Nanobody variants against a bacterial nucleotidyltransferase domain protein

A lone phenylalanine is the only aromatic residue in this site on the target, a nucleotidyltransferase domain-containing protein from Pseudomonadota. The site spans two helices and neighbouring loops, including the N-terminal tail.

Target sequence: MSIKTDSPAISAENEAFVESLRILCTAQIKHLRLAILFGSCGKGTARPDSDIDLAVLAKKPLSLEERESLIDEIAVLTGRPVDLVDLFDVGEPLLNQILSTGRRVAGENTEFAKLMMRNVVANADFVPLQQRLLKKRRDRWIRS

Starting nanobody: EVQLVESGGGLVQAGGSLRLSCVASGIDLGKRIMAWYRQPPGNERDWVATIVRTGTSYADSVKGRFTVSRDNAKNTLYLQMNSLEPEDTATYYCWDVKNNIWGQGTLVTVSS

In silico complex, binder last:
């Protein structure tokens, strides 16, 4: 009998899986501050072949060794590809997607609040949203 | 062909200890996310503990009293339960998270 009824075992709704991610992130990432499971696994809509989308924040940007070690361990344990995002330097629109679809699997709510405030400040460094969208389109045309 | 078989349940007085076993076949326990869950009478299954190669985690209600471990040579998962309380009365299940495979359960009854 499955405890999760129709939900796949690899999802944010499965406490054993969520805790396994917390253990792995804490073990592999020095000075971990926050870990968020996002995307389909974070929303509980994962299919058996869905990627595992994981975002982490540490005191410093992740080293290549930390990134590779965490990706490899999760991939071996789950049989799924892993997409790892370093929150240290993440920008929009990805940050908004992570915050809006994600489940916190490690770290304190205060760390989450700091990330939300960083996102608000980053948006405030540019003109209002409408003007920021126009600016992004102009910059894209110049560079393309 | 994957099977998980729990054992070691029984009747024990409050304050006592039990060690549950989960013997696996068809998988290598040492390379899995394994968990213990419990189902109190008339209730849903609750998470108890998780073990991966690099560490363990526990529900707040059992932290400090329960210890999950495994013996890879015997392909067996253990749950050591100390300082048992009547609220620990439940059927205990081991679970292979990746394959979504459960054991049949072993009943633990803690009398006051």
């Amino acid at each position: 009998m499955s405890i999760k009824t129709d939900s796949p075992a690899i999802s944010a709704e499965n406490e054993a899986f969520v805790e396994s991610l917390r253990i792995l992130c804490t073990a592999q990432i020095k000075h971990l501050r926050l870990a968020i499971l996002f995307g389909s696994c974070g929303k509980g809509t994962a299919r058996p072949d869905s990627d595992i989308d994981l975002a982490v924040l540490a005191k410093k940007p992740l080293s290549l060794e930390e990134r590779e070690s965490l990706i490899d361990e999760i991939a071996v344990l789950t049989g799924r590809p892993v997409d790892l995002v370093d929150l240290f330097d993440v920008g929009e629109p990805l940050l908004n997607q992570i915050l809006s679809t994600g489940r916190r699997v490690a770290g304190e709510n205060t760390e989450f609040a700091k990330l939300m405030m960083r996102n608000v400040v980053a948006n405030a460094d540019f003109v209002p949203l409408q003007q920021r969208l126009l600016k992004k389109r102009r910059d894209r045309w110049i560079r393309s | 062909e994957v099977q998980l078989v729990e054992s070691g349940g029984g009747l024990v007085q409050a304050g006592g200890s039990l060690r549950l076993s989960c013997v696996a076949s068809g998988i290598d326990l040492g390379k899995r996310i394994m968990a213990w869950y419990r189902q109190p009478p008339g209730n849903e299954r609750d998470w108890v503990a998780t073990i991966v190669r690099t560490g363990t985690s526990y529900a707040d209600s059992v932290k400090g009293r329960f210890t999950v471990s495994r013996d890879n040579a015997k392909n067996t998962l253990y749950l050591q339960m100390n300082s048992l309380e009547p609220e620990d009365t439940a059927t205990y299940y081991c679970w292979d998270v990746k394959n979504n495979i459960w054991g049949q359960g072993t009943l633990v009854t803690v009398s006051s």

Every structure and effect on binding described here is a computed estimate, presumably reasonable but never measured. Residues are numbered sequentially along each chain, not by an antibody scheme. All swaps are in the binder, and each step is compared with the baseline, the best design up to that point.

1. Problem: What does S57A do by removing a hydroxyl from CDR2? Solution: The variant ranks higher and becomes the baseline. Serine hydrogen-bonds to target E19 and R22 and rests against E19 and I23, whereas alanine keeps only the packing against E19. Those hydrogen bonds may be worth little, since water can satisfy the charged partners too.

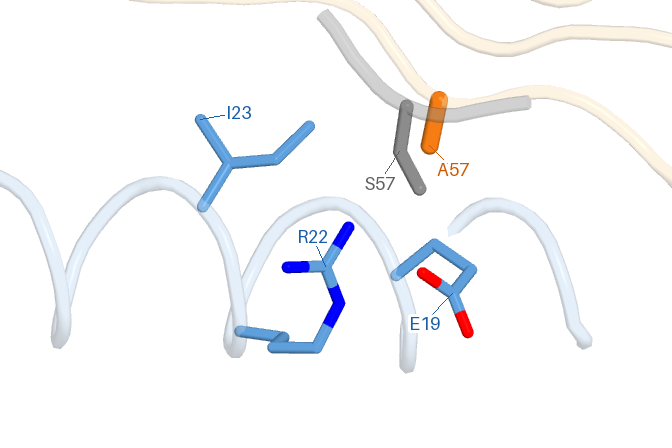
S57A is shown with the old side chain in gray, the new one in orange, and target E19, R22 and I23 in blue. Throughout, dashed lines are the polar contacts of just the one model drawn; only those that persist from model to model count as bonds in the text.

2. Problem: How do V97L, K98P and I101P fare together in CDR3? Solution: They rank higher, and all three are carried forward. Valine only grazes the target, while the longer leucine settles against its A9, I10 and F17. Proline 98 gives up lysine's contacts with target L77 and T78, binder N100 leaves target A9, and position 101 has no lasting contact either way. Better hydrophobic filling at 97 is plausible, but no swap is isolated.

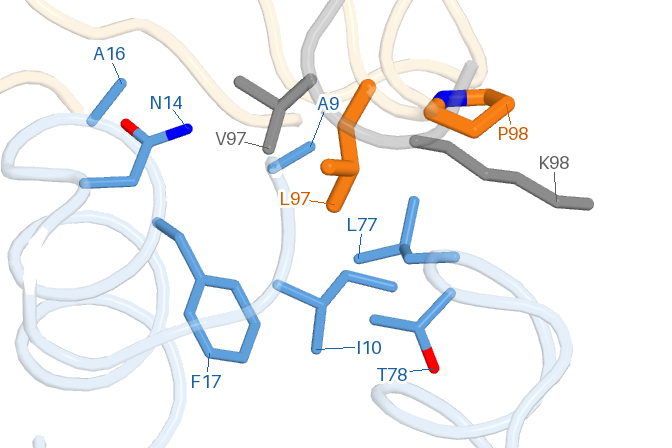
V97L and K98P appear with target residues including A9, I10, F17, L77 and T78.

3. Problem: What follows from I33V in CDR1, G55V in CDR2 and W95F in CDR3? Solution: The design ranks far lower and is dropped. In the baseline, I33 lies against target S20 and L77, G55 skims target I23, and W95 covers target A9, N14 and A16. The variant cannot be placed reliably on the target, so it is unclear whether shrinking two side chains or enlarging the third does the harm.

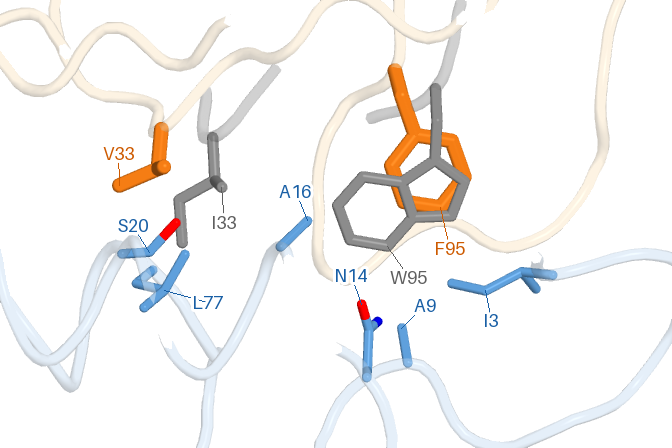
W95F and I33V are drawn with target I3, A9, N14, A16, S20 and L77.

4. Problem: Where does P101I, which returns isoleucine to CDR3, leave the design? Solution: It ranks lower, so proline stays. Neither residue holds a contact with the target, leaving the result unexplained at the interface. Proline's restricted backbone may suit this version of the loop.

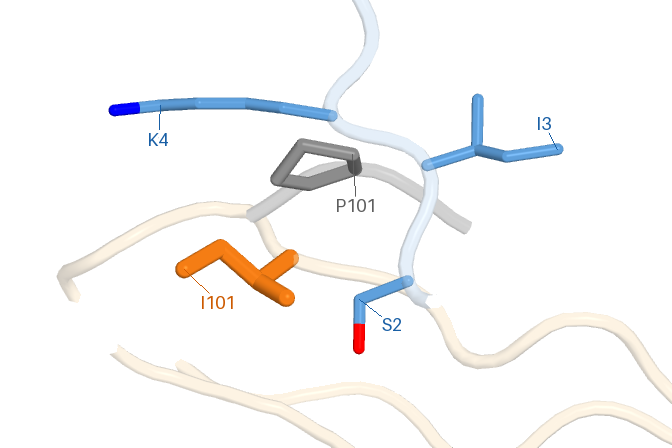
P101I is shown with target S2, I3 and K4.

5. Problem: What happens when L97M puts an unbranched side chain into CDR3? Solution: The variant ranks far lower, and leucine remains. Methionine still meets target A9, I10 and F17 and also reaches T78, but the binder's framework Y37 loses its hydrogen bond to the backbone of target A16. That loss, or the cost of ordering a more flexible side chain, may outweigh the extra reach.

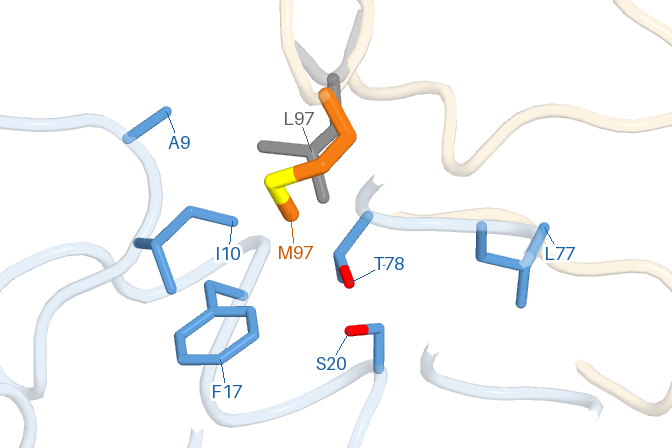
L97M appears among target residues including A9, I10, F17 and T78.

6. Problem: How does the design respond to T56K, a new positive charge in CDR2? Solution: Its rank is about the same, and the baseline stands. Threonine and lysine both merely brush target I23, which suggests an exposed position with room to spare. A new contact between binder E44 and target K4 brings no evident gain.

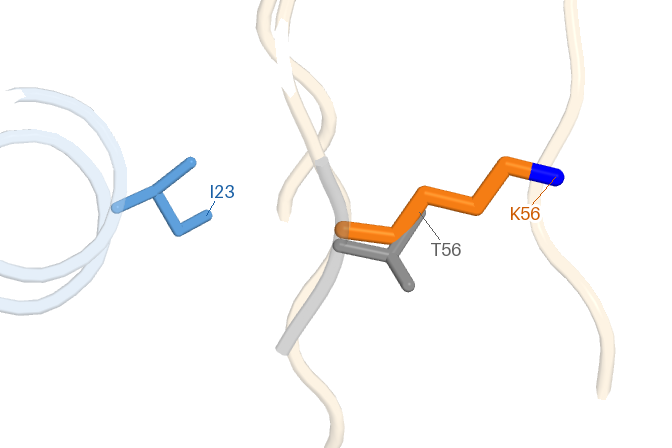
T56K is drawn beside target I23.

7. Problem: What comes of K31R in CDR1? Solution: The two designs rank about level, so lysine is kept. Both side chains are long and positive, and both make only glancing contact with target L77, so the interface hardly changes.

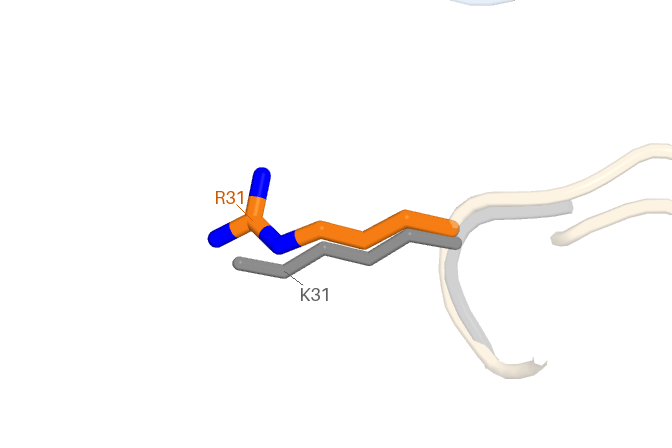
K31R is shown with no target residue near enough to draw.

8. Problem: How does W95M, trading a CDR3 ring system for a slender chain, compare? Solution: It ranks roughly the same and is not adopted. Tryptophan covers target A9, N14 and A16, while methionine scarcely reaches N14. Binder L97 shifts from target A9 and I10 to A16, binder N100 picks up A9, and binder Y37 loses its bond to the A16 backbone. The rearranged neighbours may compensate for the missing ring.

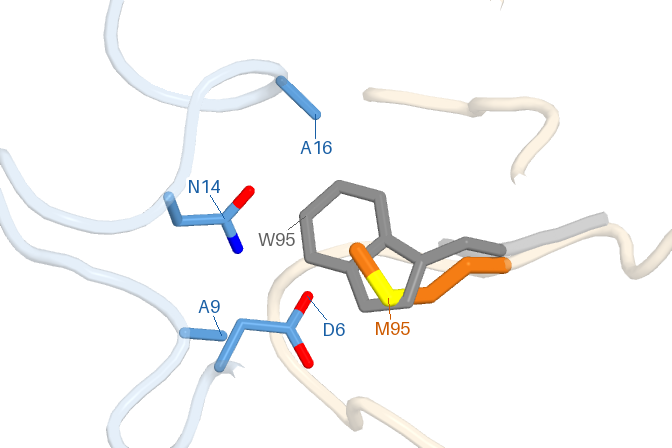
W95M appears with target D6, A9, N14 and A16.

9. Problem: What do R32S and A35P in CDR1 do alongside P98G in CDR3? Solution: Together they rank far lower and are discarded. Positions 32 and 98 stay at the fringe of the interface. Proline 35 presses on target A16, which alanine only grazed, while binder Y37 loses both its packing and its hydrogen bond there, and binder W95 parts from target N14. Crowding around A16 is a possible cause, though glycine could also loosen CDR3.

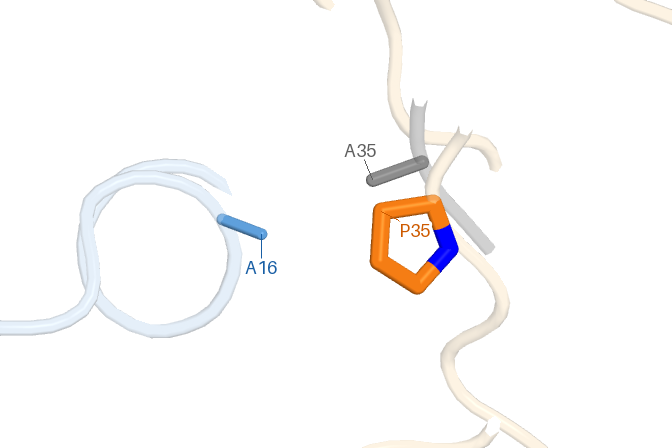
A35P is shown next to target A16.

10. Problem: Where do K31S in CDR1 and V52N in CDR2 place the design? Solution: It ranks far below the baseline, which is retained. K31 hardly meets target L77, but V52 sits against target S20 and I23. Polar asparagine may suit that partly hydrophobic patch poorly, although the swaps come together and no dependable model of the complex emerges.

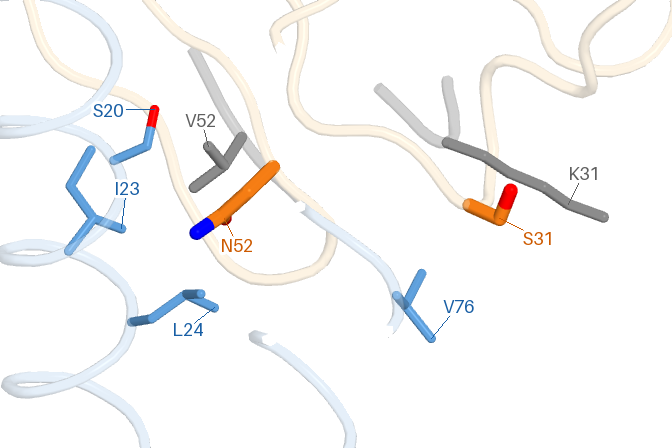
V52N and K31S are drawn with target S20, I23, L24 and V76.

11. Problem: What is the effect of N99L in CDR3? Solution: Leucine ranks lower, so asparagine stays. A faint contact with target A9 disappears, while elsewhere binder E44 gains one with target S2. The swap probably leaves a hydrophobic side chain exposed with nothing to bury it.

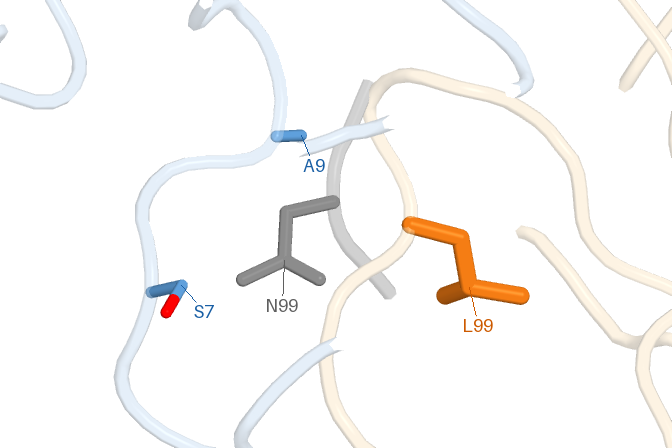
N99L appears with target S7 and A9.

12. Problem: How do G55A in CDR2 and P98K in CDR3 fare as a pair? Solution: This step ranks higher and sets a new baseline. Alanine's methyl rests on target I23, which glycine only skimmed, and lysine reaches target T78, where proline just brushed A9. Binder V52 also gains target L24, while binder T54 loses target A27. Either swap could be responsible, since each adds packing against a helix.

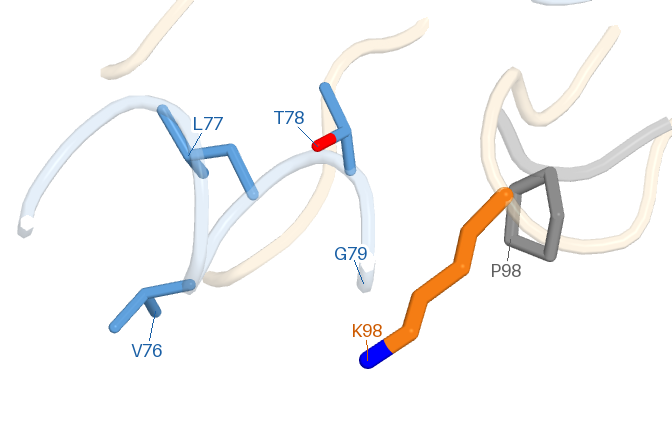
P98K is shown with target V76, L77, T78 and G79.

13. Problem: What does shortening a CDR1 side chain with L29V do? Solution: The rank is essentially unchanged, and leucine is kept. Neither residue has a persistent contact with the target, which fits the neutral outcome.

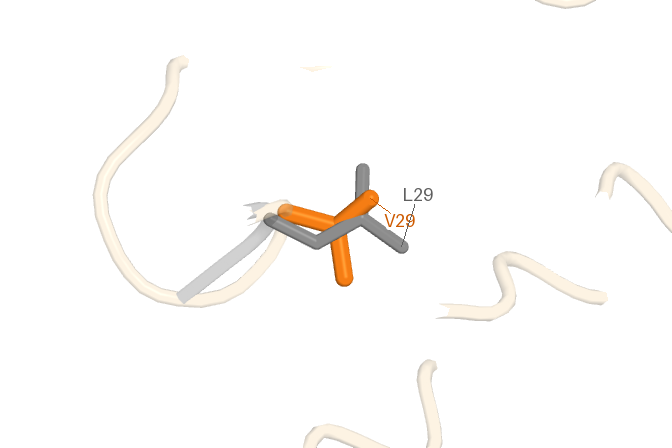
L29V is drawn with no target residue in range.

14. Problem: What results from A57P in CDR2 with L97I and K98L in CDR3? Solution: The trio ranks far lower and is set aside. It alters three contact points at once: A57 on target E19, L97 on target A9, I10 and F17, and K98 on target T78. Proline could strain the backbone and the other swaps could fit poorly, but the variant's placement is too uncertain to tell.

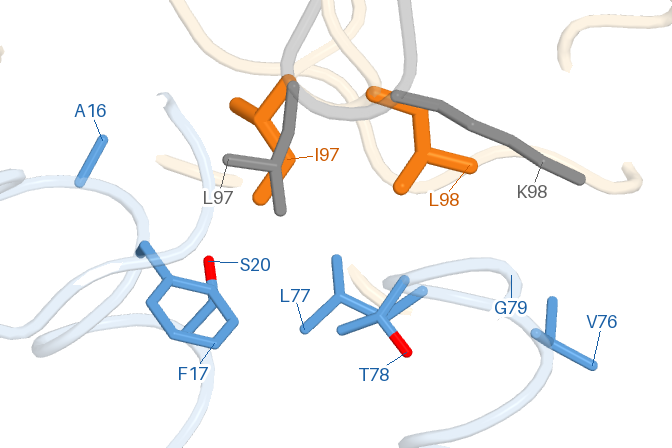
L97I and K98L appear with target residues including A16, F17, L77 and T78.

15. Problem: How do D28I and L29V in CDR1 combine with A55R in CDR2? Solution: They rank lower, leaving the baseline in place. Positions 28 and 29 form no stable contacts before or after, while arginine keeps target I23 and adds A27. Because L29V alone is neutral, suspicion falls on the bulky charge at 55 or the new hydrophobic residue at 28.

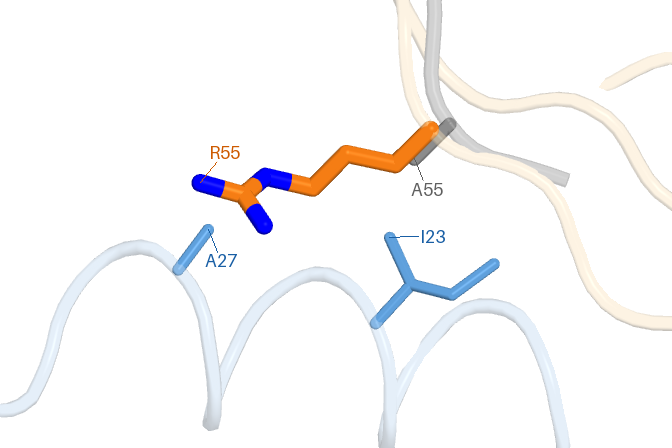
A55R is shown with target I23 and A27.

16. Problem: What does P101I in CDR3 do on the present baseline? Solution: It ranks higher and is carried forward. Position 101 still makes no regular contact, but binder N100 gains a hydrogen bond to the backbone of target S7, and binder L97 exchanges target I10 for T78. The same swap ranks lower in step 4, before G55A and P98K, so its effect appears to depend on context, perhaps through the shape of CDR3.

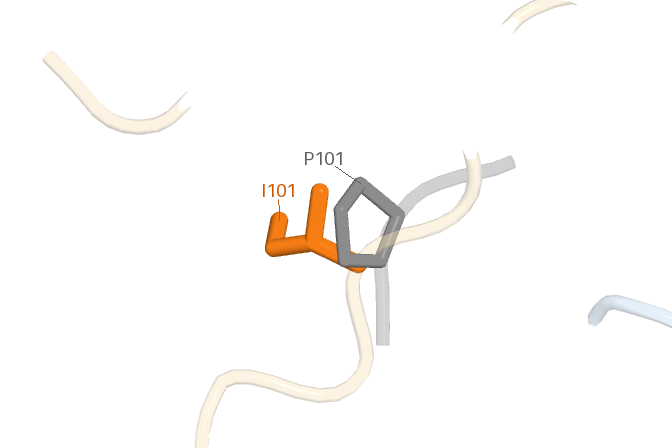
P101I appears without any target residue close enough to include.

17. Problem: What happens when L97F brings an aromatic ring to CDR3? Solution: Phenylalanine ranks lower, and leucine stays. The ring keeps target A9, F17 and T78 and adds I10. However, binder Y37 comes away from target I3, and binder K98 loses its hydrogen bond to the backbone of target V76. The larger residue may gain its contact by displacing its neighbours.

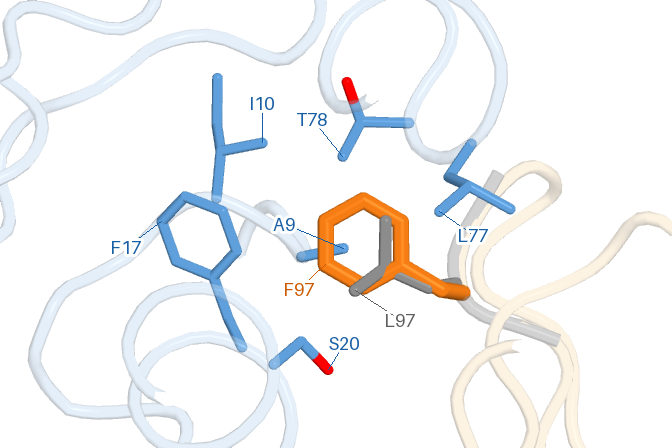
L97F is drawn among target residues including A9, I10, F17 and T78.

18. Problem: Where do A55G in CDR2 and L97I in CDR3 leave the design? Solution: The pair ranks far lower and is not kept. Glycine nearly loses target I23, and isoleucine meets target A9 and A16 but gives up F17 and T78. Binder V52 leaves target L24 and binder W102 leaves target I3, though binder K98 gains target L77. Poorer packing in both loops is a likely cause, but their shares cannot be separated.

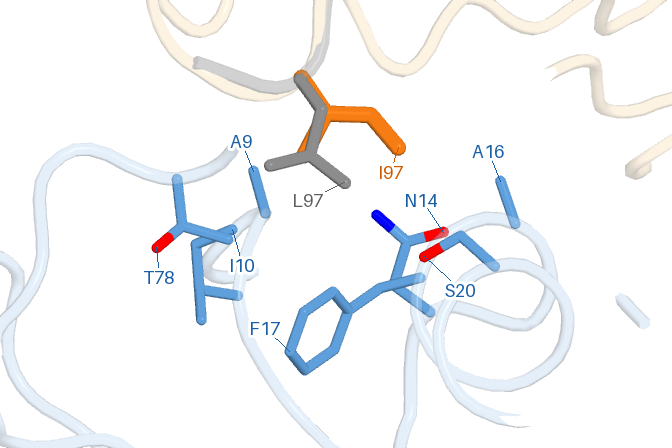
L97I is shown with target residues including A9, A16, F17 and T78.

The best design overall comes from step 16. It differs from the start by G55A, S57A and V97L, ranks far higher, and has a confidently predicted interface.

Final nanobody: EVQLVESGGGLVQAGGSLRLSCVASGIDLGKRIMAWYRQPPGNERDWVATIVRTATAYADSVKGRFTVSRDNAKNTLYLQMNSLEPEDTATYYCWDLKNNIWGQGTLVTVSS

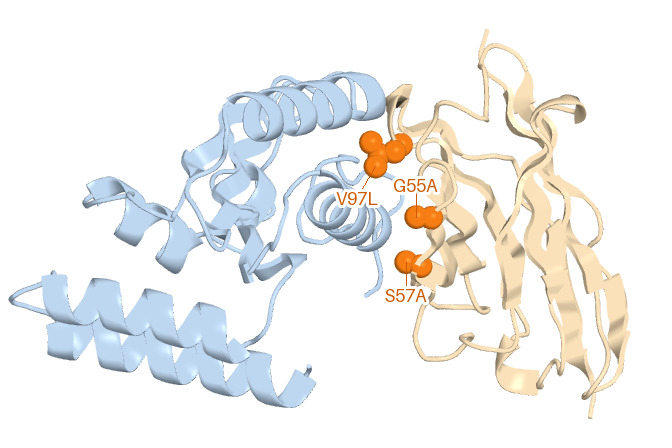
The whole final complex has the target in pale blue and the binder in pale orange, with side chains that differ from the start as orange spheres.

The predictions favor compact, nonpolar CDR2 side chains along the target's first helix: V52 against target S20, I23 and L24, A55 against I23, and A57 against E19. In CDR3 they favor leucine at 97, meeting target A9, F17 and T78. Methionine and phenylalanine touch more there yet rank lower, and isoleucine appears only in combinations that rank far lower.

Around these, the modelled interface uses the binder's aromatic Y37, W47 and W95 to surround target A16, with Y37 hydrogen-bonding to that residue's backbone and to target N14. Methionine is tolerated at 95. Binder I33 spans target S20 and L77, and binder R53 forms a salt bridge with target E73. Binder K98 and N100 bond to the target backbone at V76 and S7, while the framework's R45, D46 and W102 hold the target's tail.

The predictions argue against leucine at 99 and, less certainly because the swaps come in groups, against a polar residue at 52, proline at 35 or a bulky residue at 55. They are indifferent to the single swaps at 29, 31 and 56, and their preference at 101 depends on the rest of the binder. Overall, they favor side chains that fit the surface while leaving their neighbours' contacts intact.